The target is a plasmid stabilization protein from Moraxella.

Target sequence: MSTHSVYGVIYTQTAQDDLEQIALFYAQTADLTVVELILGRIDSAVMTLEQMPRRCQAVQFDTKGRDIRKLSIPKTPIIAYFEIIQQTVYILKIEHGKADQRHLFEYL

Starting nanobody, numbered sequentially: QVQLQESGGGLVQAGGSLRLSCAASGHTSSIITAGWFRQAPGKEREFVGAILWKFPVSSYADSVKDRFTISRDNAKNTVYLEMNNLKPEDTAVYYCAAKDFSGYPSDDEDSYAYWGQGTQVTVSS

Here is the predicted structure of the unmutated complex.
Amino acid sequence: MSTHSVYGVIYTQTAQDDLEQIALFYAQTADLTVVELILGRIDSAVMTLEQMPRRCQAVQFDTKGRDIRKLSIPKTPIIAYFEIIQQTVYILKIEHGKADQRHLFEYL
Amino acid sequence: QVQLQESGGGLVQAGGSLRLSCAASGHTSSIITAGWFRQAPGKEREFVGAILWKFPVSSYADSVKDRFTISRDNAKNTVYLEMNNLKPEDTAVYYCAAKDFSGYPSDDEDSYAYWGQGTQVTVSS
């Protein structure tokens, strides 16, 4: 029997709060099916990190030695930032792409 | 596996109010949307409204939009349907339903994987 290396994927509390803000942002039209679509795209993309999460580029700003990587969510302006610790991917932040990336992790 | 159980149905006079509850158990973390459907005798089951499981975003069928409100109690894994200004036309069996990320984003009942047994609401004139 062969096995493939599979990573756990965990949304941190900060990432969960970010999901709520994204849901509320898209809900301004009260269109629930659009919000379902956006959340589904985020989750589908994030779950691909179970396989080969180091394929994603590291961020360009100074992270004080942490290996923080980014994943663009297809068909959205949304980016997920994550860190790999042992066999677990931790989703640290989920933001629209206009956020100032240098300040995203000052309090982490 | 998710189990859903409705409660709160009954007999009410036209113009009255009633609140239905839907308690969820099992793997509730997989739920993304909870919905309410209803079926009158001899008619097809129809969409009433839905709410996201984790966020306060809801939508409603046009026929109930200004009279019904869906809300959620996170601590109890429970969704509510508050029905106001009830009409005889609202008489039906009301069903709670839920879907996970595999569900198609639509109001169609085929997108919902989990269903309760239903609770009867009867509105008399």
């Amino acid at each position: 029997m062969s096995t493939h290396s599979v990573y756990g994927v965990i949304y941190t509390q900060t990432a969960q709060d970010d999901l709520e803000q994204i849901a509320l942002f898209y809900a301004q039209t009260a269109d629930l099916t659009v919000v379902e679509l956006i959340l589904g795209r985020i989750d589908s993309a994030v779950m691909t990190l179970e396989q080969m999460p180091r394929r994603c580029q590291a961020v360009q700003f100074d992270t004080k030695g942490r290996d923080i990587r980014k994943l663009s969510i297809p068909k959205t302006p949304i980016i997920a930032y994550f860190e790999i610790i042992q066999q677990t991917v931790y989703i640290l932040k989920i933001e629209h792409g206009k956020a100032d990336q240098r300040h995203l992790f000052e309090y982490l | 596996q998710v189990q859903l159980q409705e409660s709160g149905g009954g007999l009410v006079q036209a113009g009255g109010s009633l609140r239905l509850s839907c308690a969820a158990s099992g793997h509730t973390s997989s739920i993304i949307t909870a919905g309410w459907f209803r079926q009158a005798p001899g008619k097809e089951r129809e969409f009433v409204g839905a709410i996201l499981w984790k966020f306060p975003v809801s939508s409603y069928a046009d026929s109930v939009k200004d009279r019904f409100t869906i809300s959620r109690d996170n601590a109890k894994n429970t969704v509510y349907l508050e029905m106001n200004n009830l009409k005889p036309e609202d008489t039906a069996v009301y069903y709670c339903a839920a879907k996970d990320f595999s569900g198609y984003p639509s109001d169609d009942e085929d997108s919902y994987a989990y269903w309760g047994q239903g609770t009867q609401v009867t509105v008399s004139s």

All structures, and every judgment that an edit raises, lowers or preserves binding, are computed rather than measured.

F55S greatly weakens predicted binding to the target. In the starting binder, Phe55 of CDR2 lies against the target's helical residues Leu19, Glu20, Ala23 and Leu39. With serine, no reliable binding arrangement emerges, probably because a small polar side chain cannot cover this largely nonpolar patch. The starting design remains the running best.

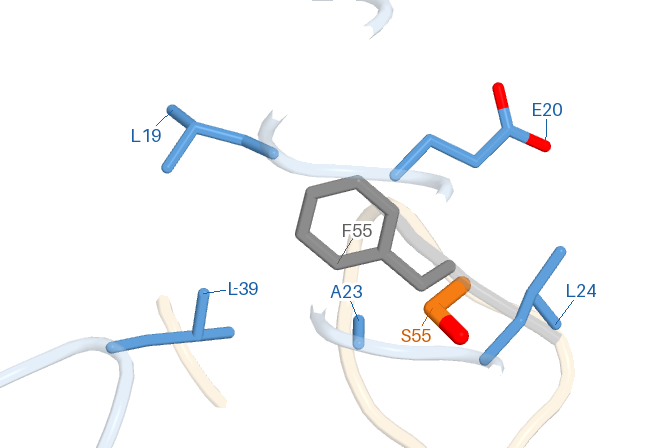
F55S laid onto the earlier pose, with the old side chain gray, the new one orange, and target Leu19, Glu20, Ala23, Leu24 and Leu39 blue. Throughout, dashed lines are the polar contacts of just the one model drawn; only those that persist from model to model count as bonds in the text.

The I32L/F55Y variant is predicted to engage the target more strongly than the running best. In CDR1, Ile32 has no stable contact, whereas leucine reaches target Glu36 and Leu39. Tyr55 keeps phenylalanine's partners. Binder Lys99 gains packing against target Glu36, while binder Phe101 loses target Gly40. Leucine's different branching may improve the fit, but neither edit is tested alone. Both are carried forward.

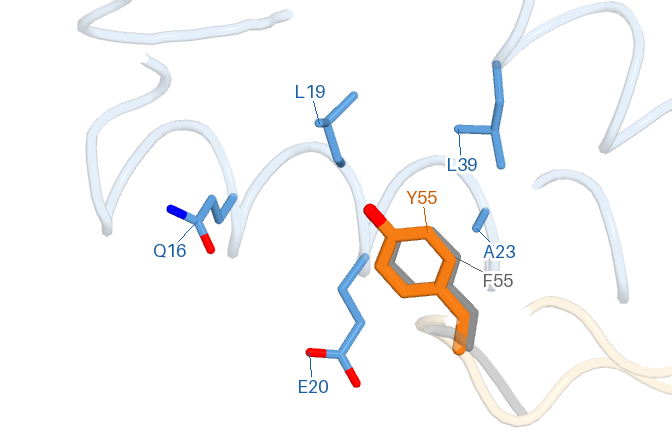
F55Y beside target Gln16, Leu19, Glu20, Ala23 and Leu39.

Against the target, S106A makes for a worse predicted binder. Ser106 in CDR3 only grazes target Thr33 and Glu36; alanine meets target Leu32 and forms a backbone hydrogen bond to target Thr33. Other contacts shift: binder Pro56 trades target Leu24 for Glu20, and binder Leu32 loses target Leu39. The rearrangement may cost more than the new contacts return.

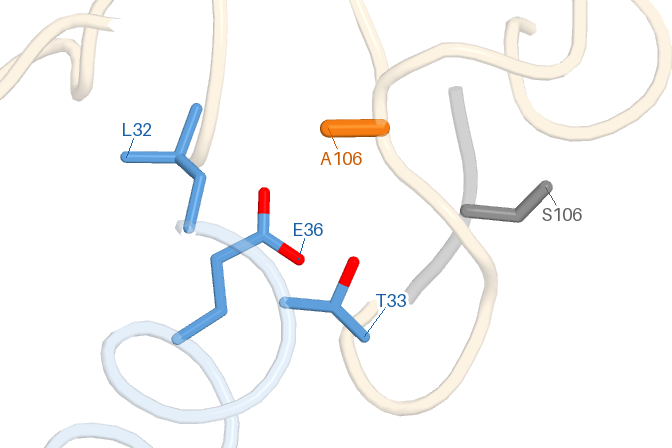
S106A near target Leu32, Thr33 and Glu36, with the old binder laid onto the new pose.

With I51F, the binder is expected to hold the target less firmly. Isoleucine and phenylalanine at this CDR2 position both merely brush target Leu32, so the contacts do not explain the decline.

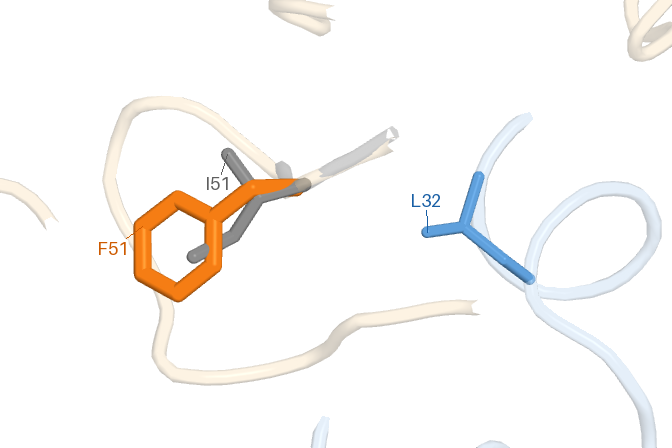
I51F beside target Leu32.

For the binder carrying Y55F/D107G, the modelled association is on par with the running best. Phe55 retains tyrosine's partners, and CDR3 position 107 stays at the fringe of target Thr33. Binder Leu52 loses target Val35 and binder Pro56 loses target Leu24, with no evident net cost. Neither edit is kept.

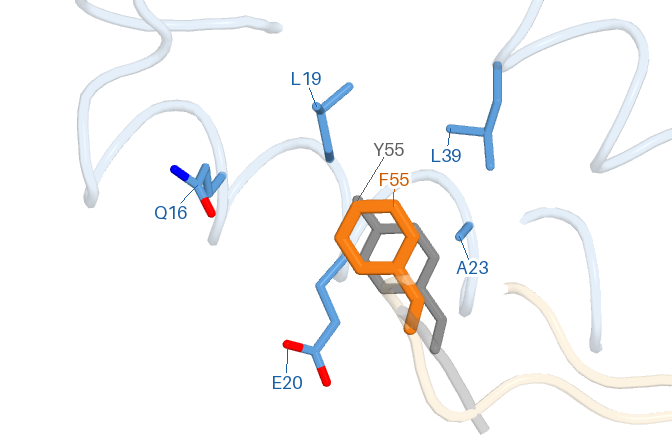
Y55F beside target Gln16, Leu19, Glu20, Ala23 and Leu39.

For the F101Y/S106A variant, we'd expect binding to be weaker than the running best's. Phe101 in CDR3 rests on target Leu39 and Asp43, whereas tyrosine here only skims target Gly40. Ala106 again meets target Leu32, and packing is lost at target Val35, Glu36 and Leu37. Since S106A is unfavorable alone, the decline cannot be assigned to tyrosine.

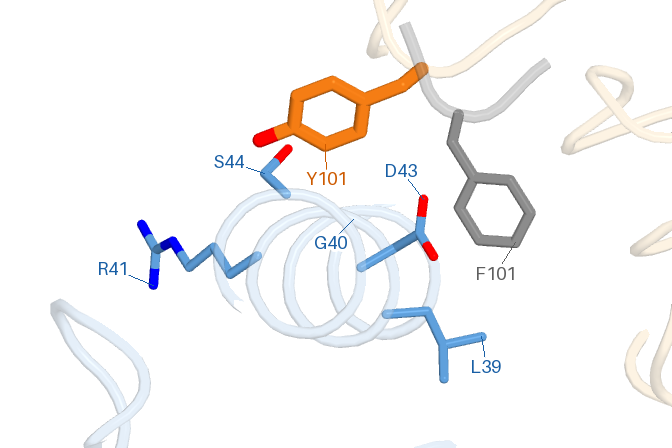
F101Y beside target Leu39, Gly40, Arg41, Asp43 and Ser44.

Y55F/S106A weakens predicted binding. The ring at 55 keeps its partners, while Ala106 contacts target Leu32 and makes a backbone hydrogen bond to target Glu36. However, binder Leu32, Leu52 and Pro105 lose target Leu39, Val35 and Leu37, respectively. Again, a local gain at 106 comes with lost packing elsewhere.

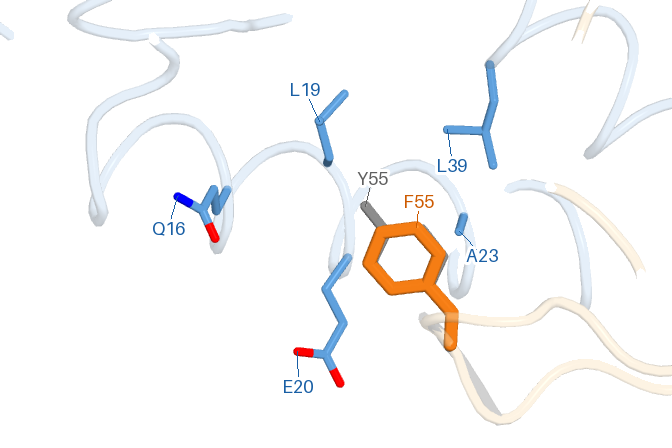
Y55F with target Gln16, Leu19, Glu20, Ala23 and Leu39.

The Y55W variant is computed to engage the target less strongly than the running best. Tryptophan covers the same target residues as tyrosine, but binder Leu52 loses target Val35. The larger ring system may be accommodated at the expense of neighboring CDR2 packing.

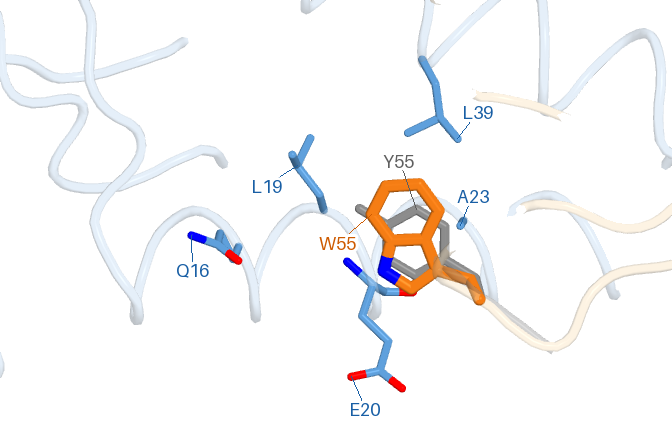
Y55W beside target Gln16, Leu19, Glu20, Ala23 and Leu39.

V57M/S106N makes for a much worse predicted binder. Val57 in CDR2 sits against target Ala27 and Leu32, and the longer methionine also reaches Asp31 and Val35. Asn106 remains as peripheral as serine, while binder Pro56 loses target Leu24. These contacts hardly explain so large a decline, and either edit could be responsible.

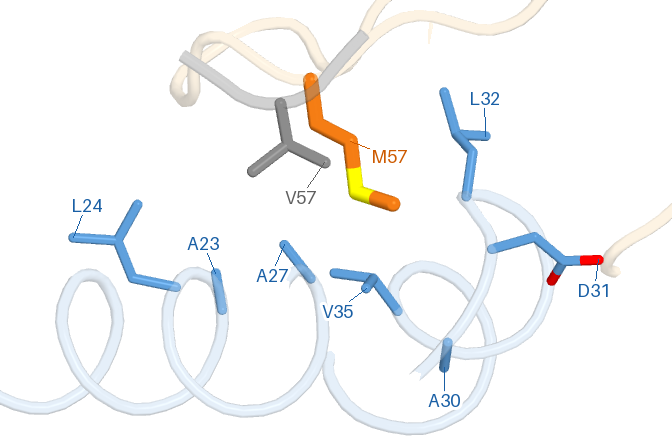
V57M among target residues including Ala27, Asp31, Leu32 and Val35.

With I51V/Y55F, the binder is predicted to hold the target about as firmly as the running best does. Valine gives up a marginal contact with target Leu32, and Phe55 preserves the ring's contacts, although binder Leu52 and Pro56 again lose target Val35 and Leu24. The hydroxyl at 55 appears to matter little. Neither edit is kept.

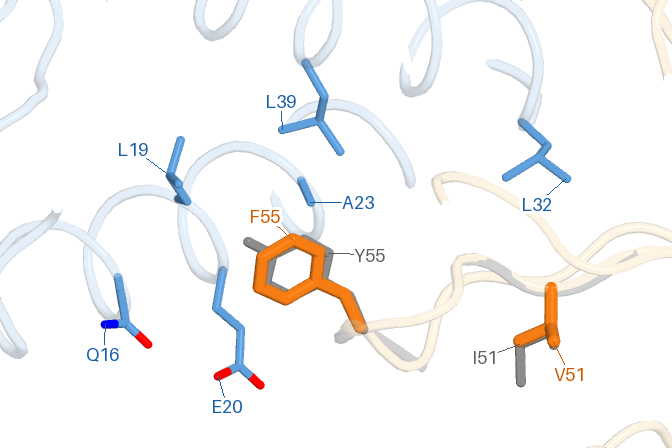
I51V/Y55F with target Gln16, Leu19, Glu20, Ala23, Leu32 and Leu39.

For the binder carrying Y55I, the modelled association is strongly disfavored relative to the running best. Isoleucine retains target Glu20 and Ala23 and picks up Leu24, which binder Pro56 loses, but it misses target Leu19 and Leu39. Hydrophobicity alone seems insufficient: spanning this patch probably takes the reach and flat face of a ring.

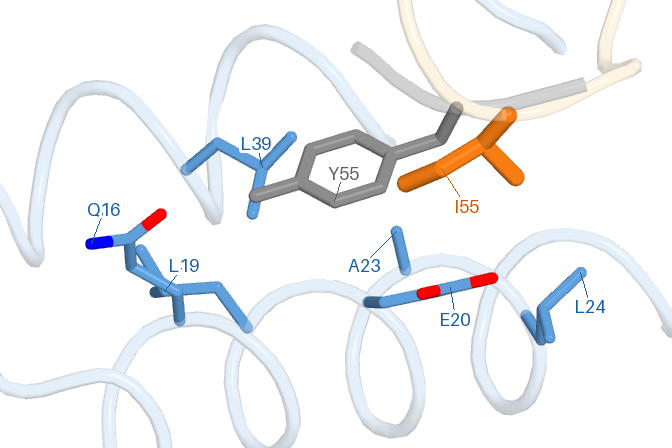
Y55I beside target Gln16, Leu19, Glu20, Ala23, Leu24 and Leu39.

For the K99G/P105V variant, we'd expect binding to be far weaker than the running best's. In CDR3, Lys99 forms a salt bridge with target Glu36, and Pro105 lies against target Thr33 and Leu37. The edited binder cannot be placed on the target with confidence. Losing the charge pair and loosening the loop are both plausible causes, which this design cannot separate.

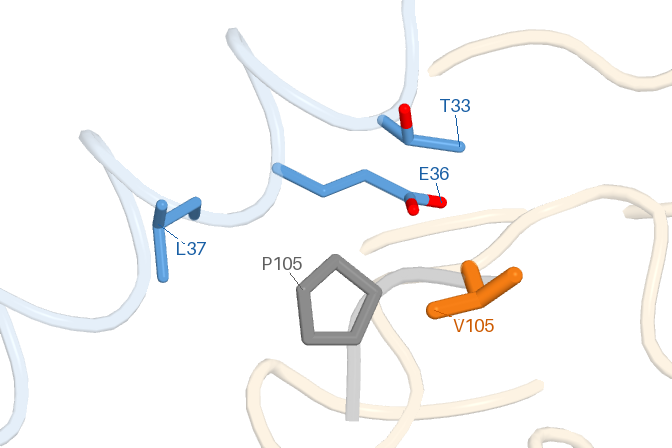
P105V laid onto the earlier pose, near target Thr33, Glu36 and Leu37.

P105Y leaves predicted binding essentially unchanged. Tyrosine gives up proline's packing and only grazes target Leu37, but neighboring binder Tyr104 now settles against target Leu37, Gly40 and Arg41. One loop residue seems to compensate for another. The edit is not kept.

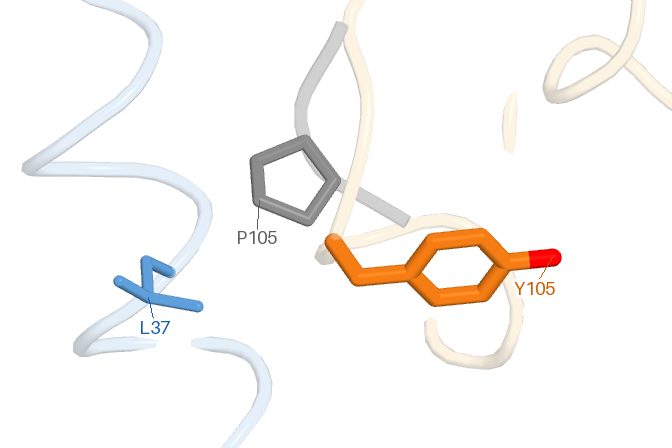
P105Y near target Leu37, with the old binder laid onto the new pose.

The F101Y variant is predicted to engage the target more strongly than the running best. With binder Ser106 in place, tyrosine keeps phenylalanine's contacts with target Leu39 and Asp43. Its hydroxyl may suit the polar surroundings of the aspartate, although no new hydrogen bond appears to confirm this. The edit is carried forward, joining I32L/F55Y.

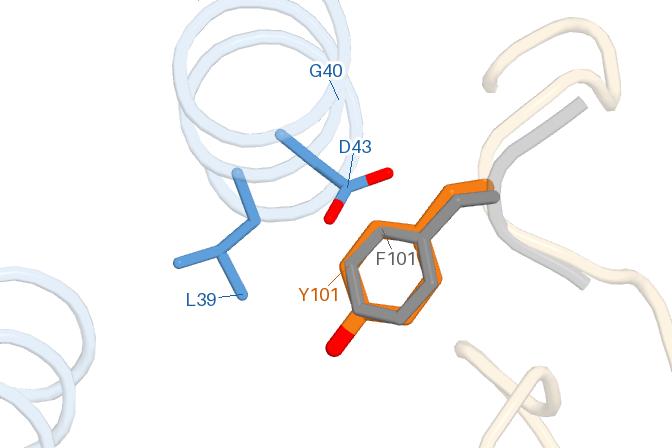
F101Y beside target Leu39, Gly40 and Asp43.

Against the target, Y101L makes for a worse predicted binder. Leucine keeps target Asp43 but loses target Leu39, as does binder Leu32. An aromatic ring appears better able to bridge the two target residues, and Tyr101 stays.

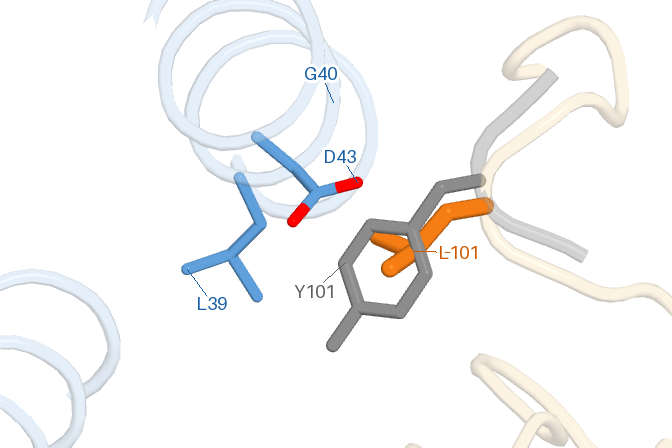
Y101L beside target Leu39, Gly40 and Asp43.

With Y55N/V57I, the binder is expected to hold the target far less firmly. Asn55 retains only target Glu20, abandoning Leu19, Ala23 and Leu39. Ile57 keeps target Ala27 but exchanges target Leu32 for Ala23 and Leu24. Loss of the ring is a likely contributor, given the serine and isoleucine results at 55, but the share due to V57I is unknown.

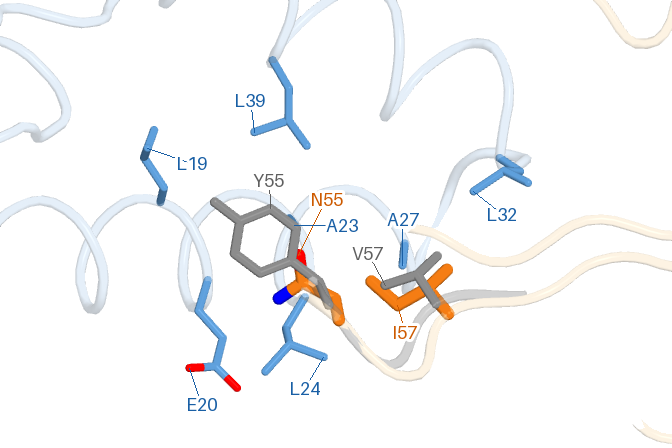
Y55N/V57I with target Leu19, Glu20, Ala23, Leu24, Ala27, Leu32 and Leu39.

The best design overall carries I32L/F55Y/F101Y. It is predicted to bind far better than the starting nanobody, with moderate confidence in the modelled interface.

Final sequence: QVQLQESGGGLVQAGGSLRLSCAASGHTSSILTAGWFRQAPGKEREFVGAILWKYPVSSYADSVKDRFTISRDNAKNTVYLEMNNLKPEDTAVYYCAAKDYSGYPSDDEDSYAYWGQGTQVTVSS

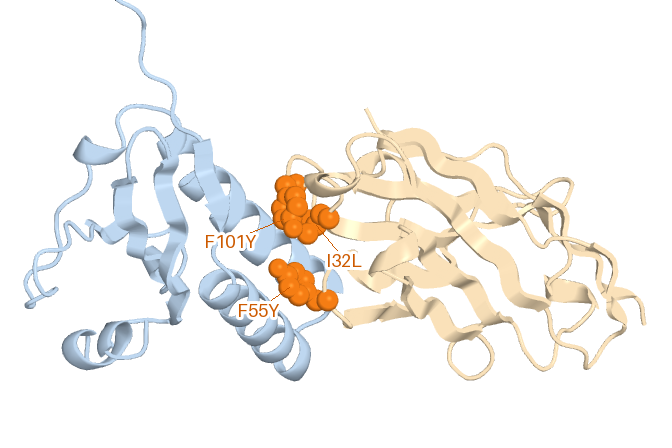
The final complex, with the target pale blue, the binder pale orange and the I32L/F55Y/F101Y side chains as orange spheres.

The predictions favor a binder that covers the target's nonpolar helical surface while giving its Glu36 polar partners. Binder position 55 is best served by a single aromatic ring, tyrosine or phenylalanine, across target Leu19, Glu20, Ala23 and Leu39. Tyrosine is preferred at 101, against target Leu39 and Asp43, and leucine at 32 also reaches target Leu39, though its separate benefit is untested. Binder Leu52, Pro56 and Val57 extend the nonpolar cover over target Leu24, Ala27, Leu32 and Val35. Target Glu36 receives a hydrogen bond from binder Thr33 and a salt bridge from binder Lys99, which argues for keeping a donor and a positive charge there.

The predictions disfavor small, aliphatic or oversized side chains at binder position 55, leucine at 101, phenylalanine at 51 and alanine in place of Ser106, as well as the pairs V57M/S106N and K99G/P105V. Additional contacts alone are a poor guide: the favored designs largely preserve the packing already in place.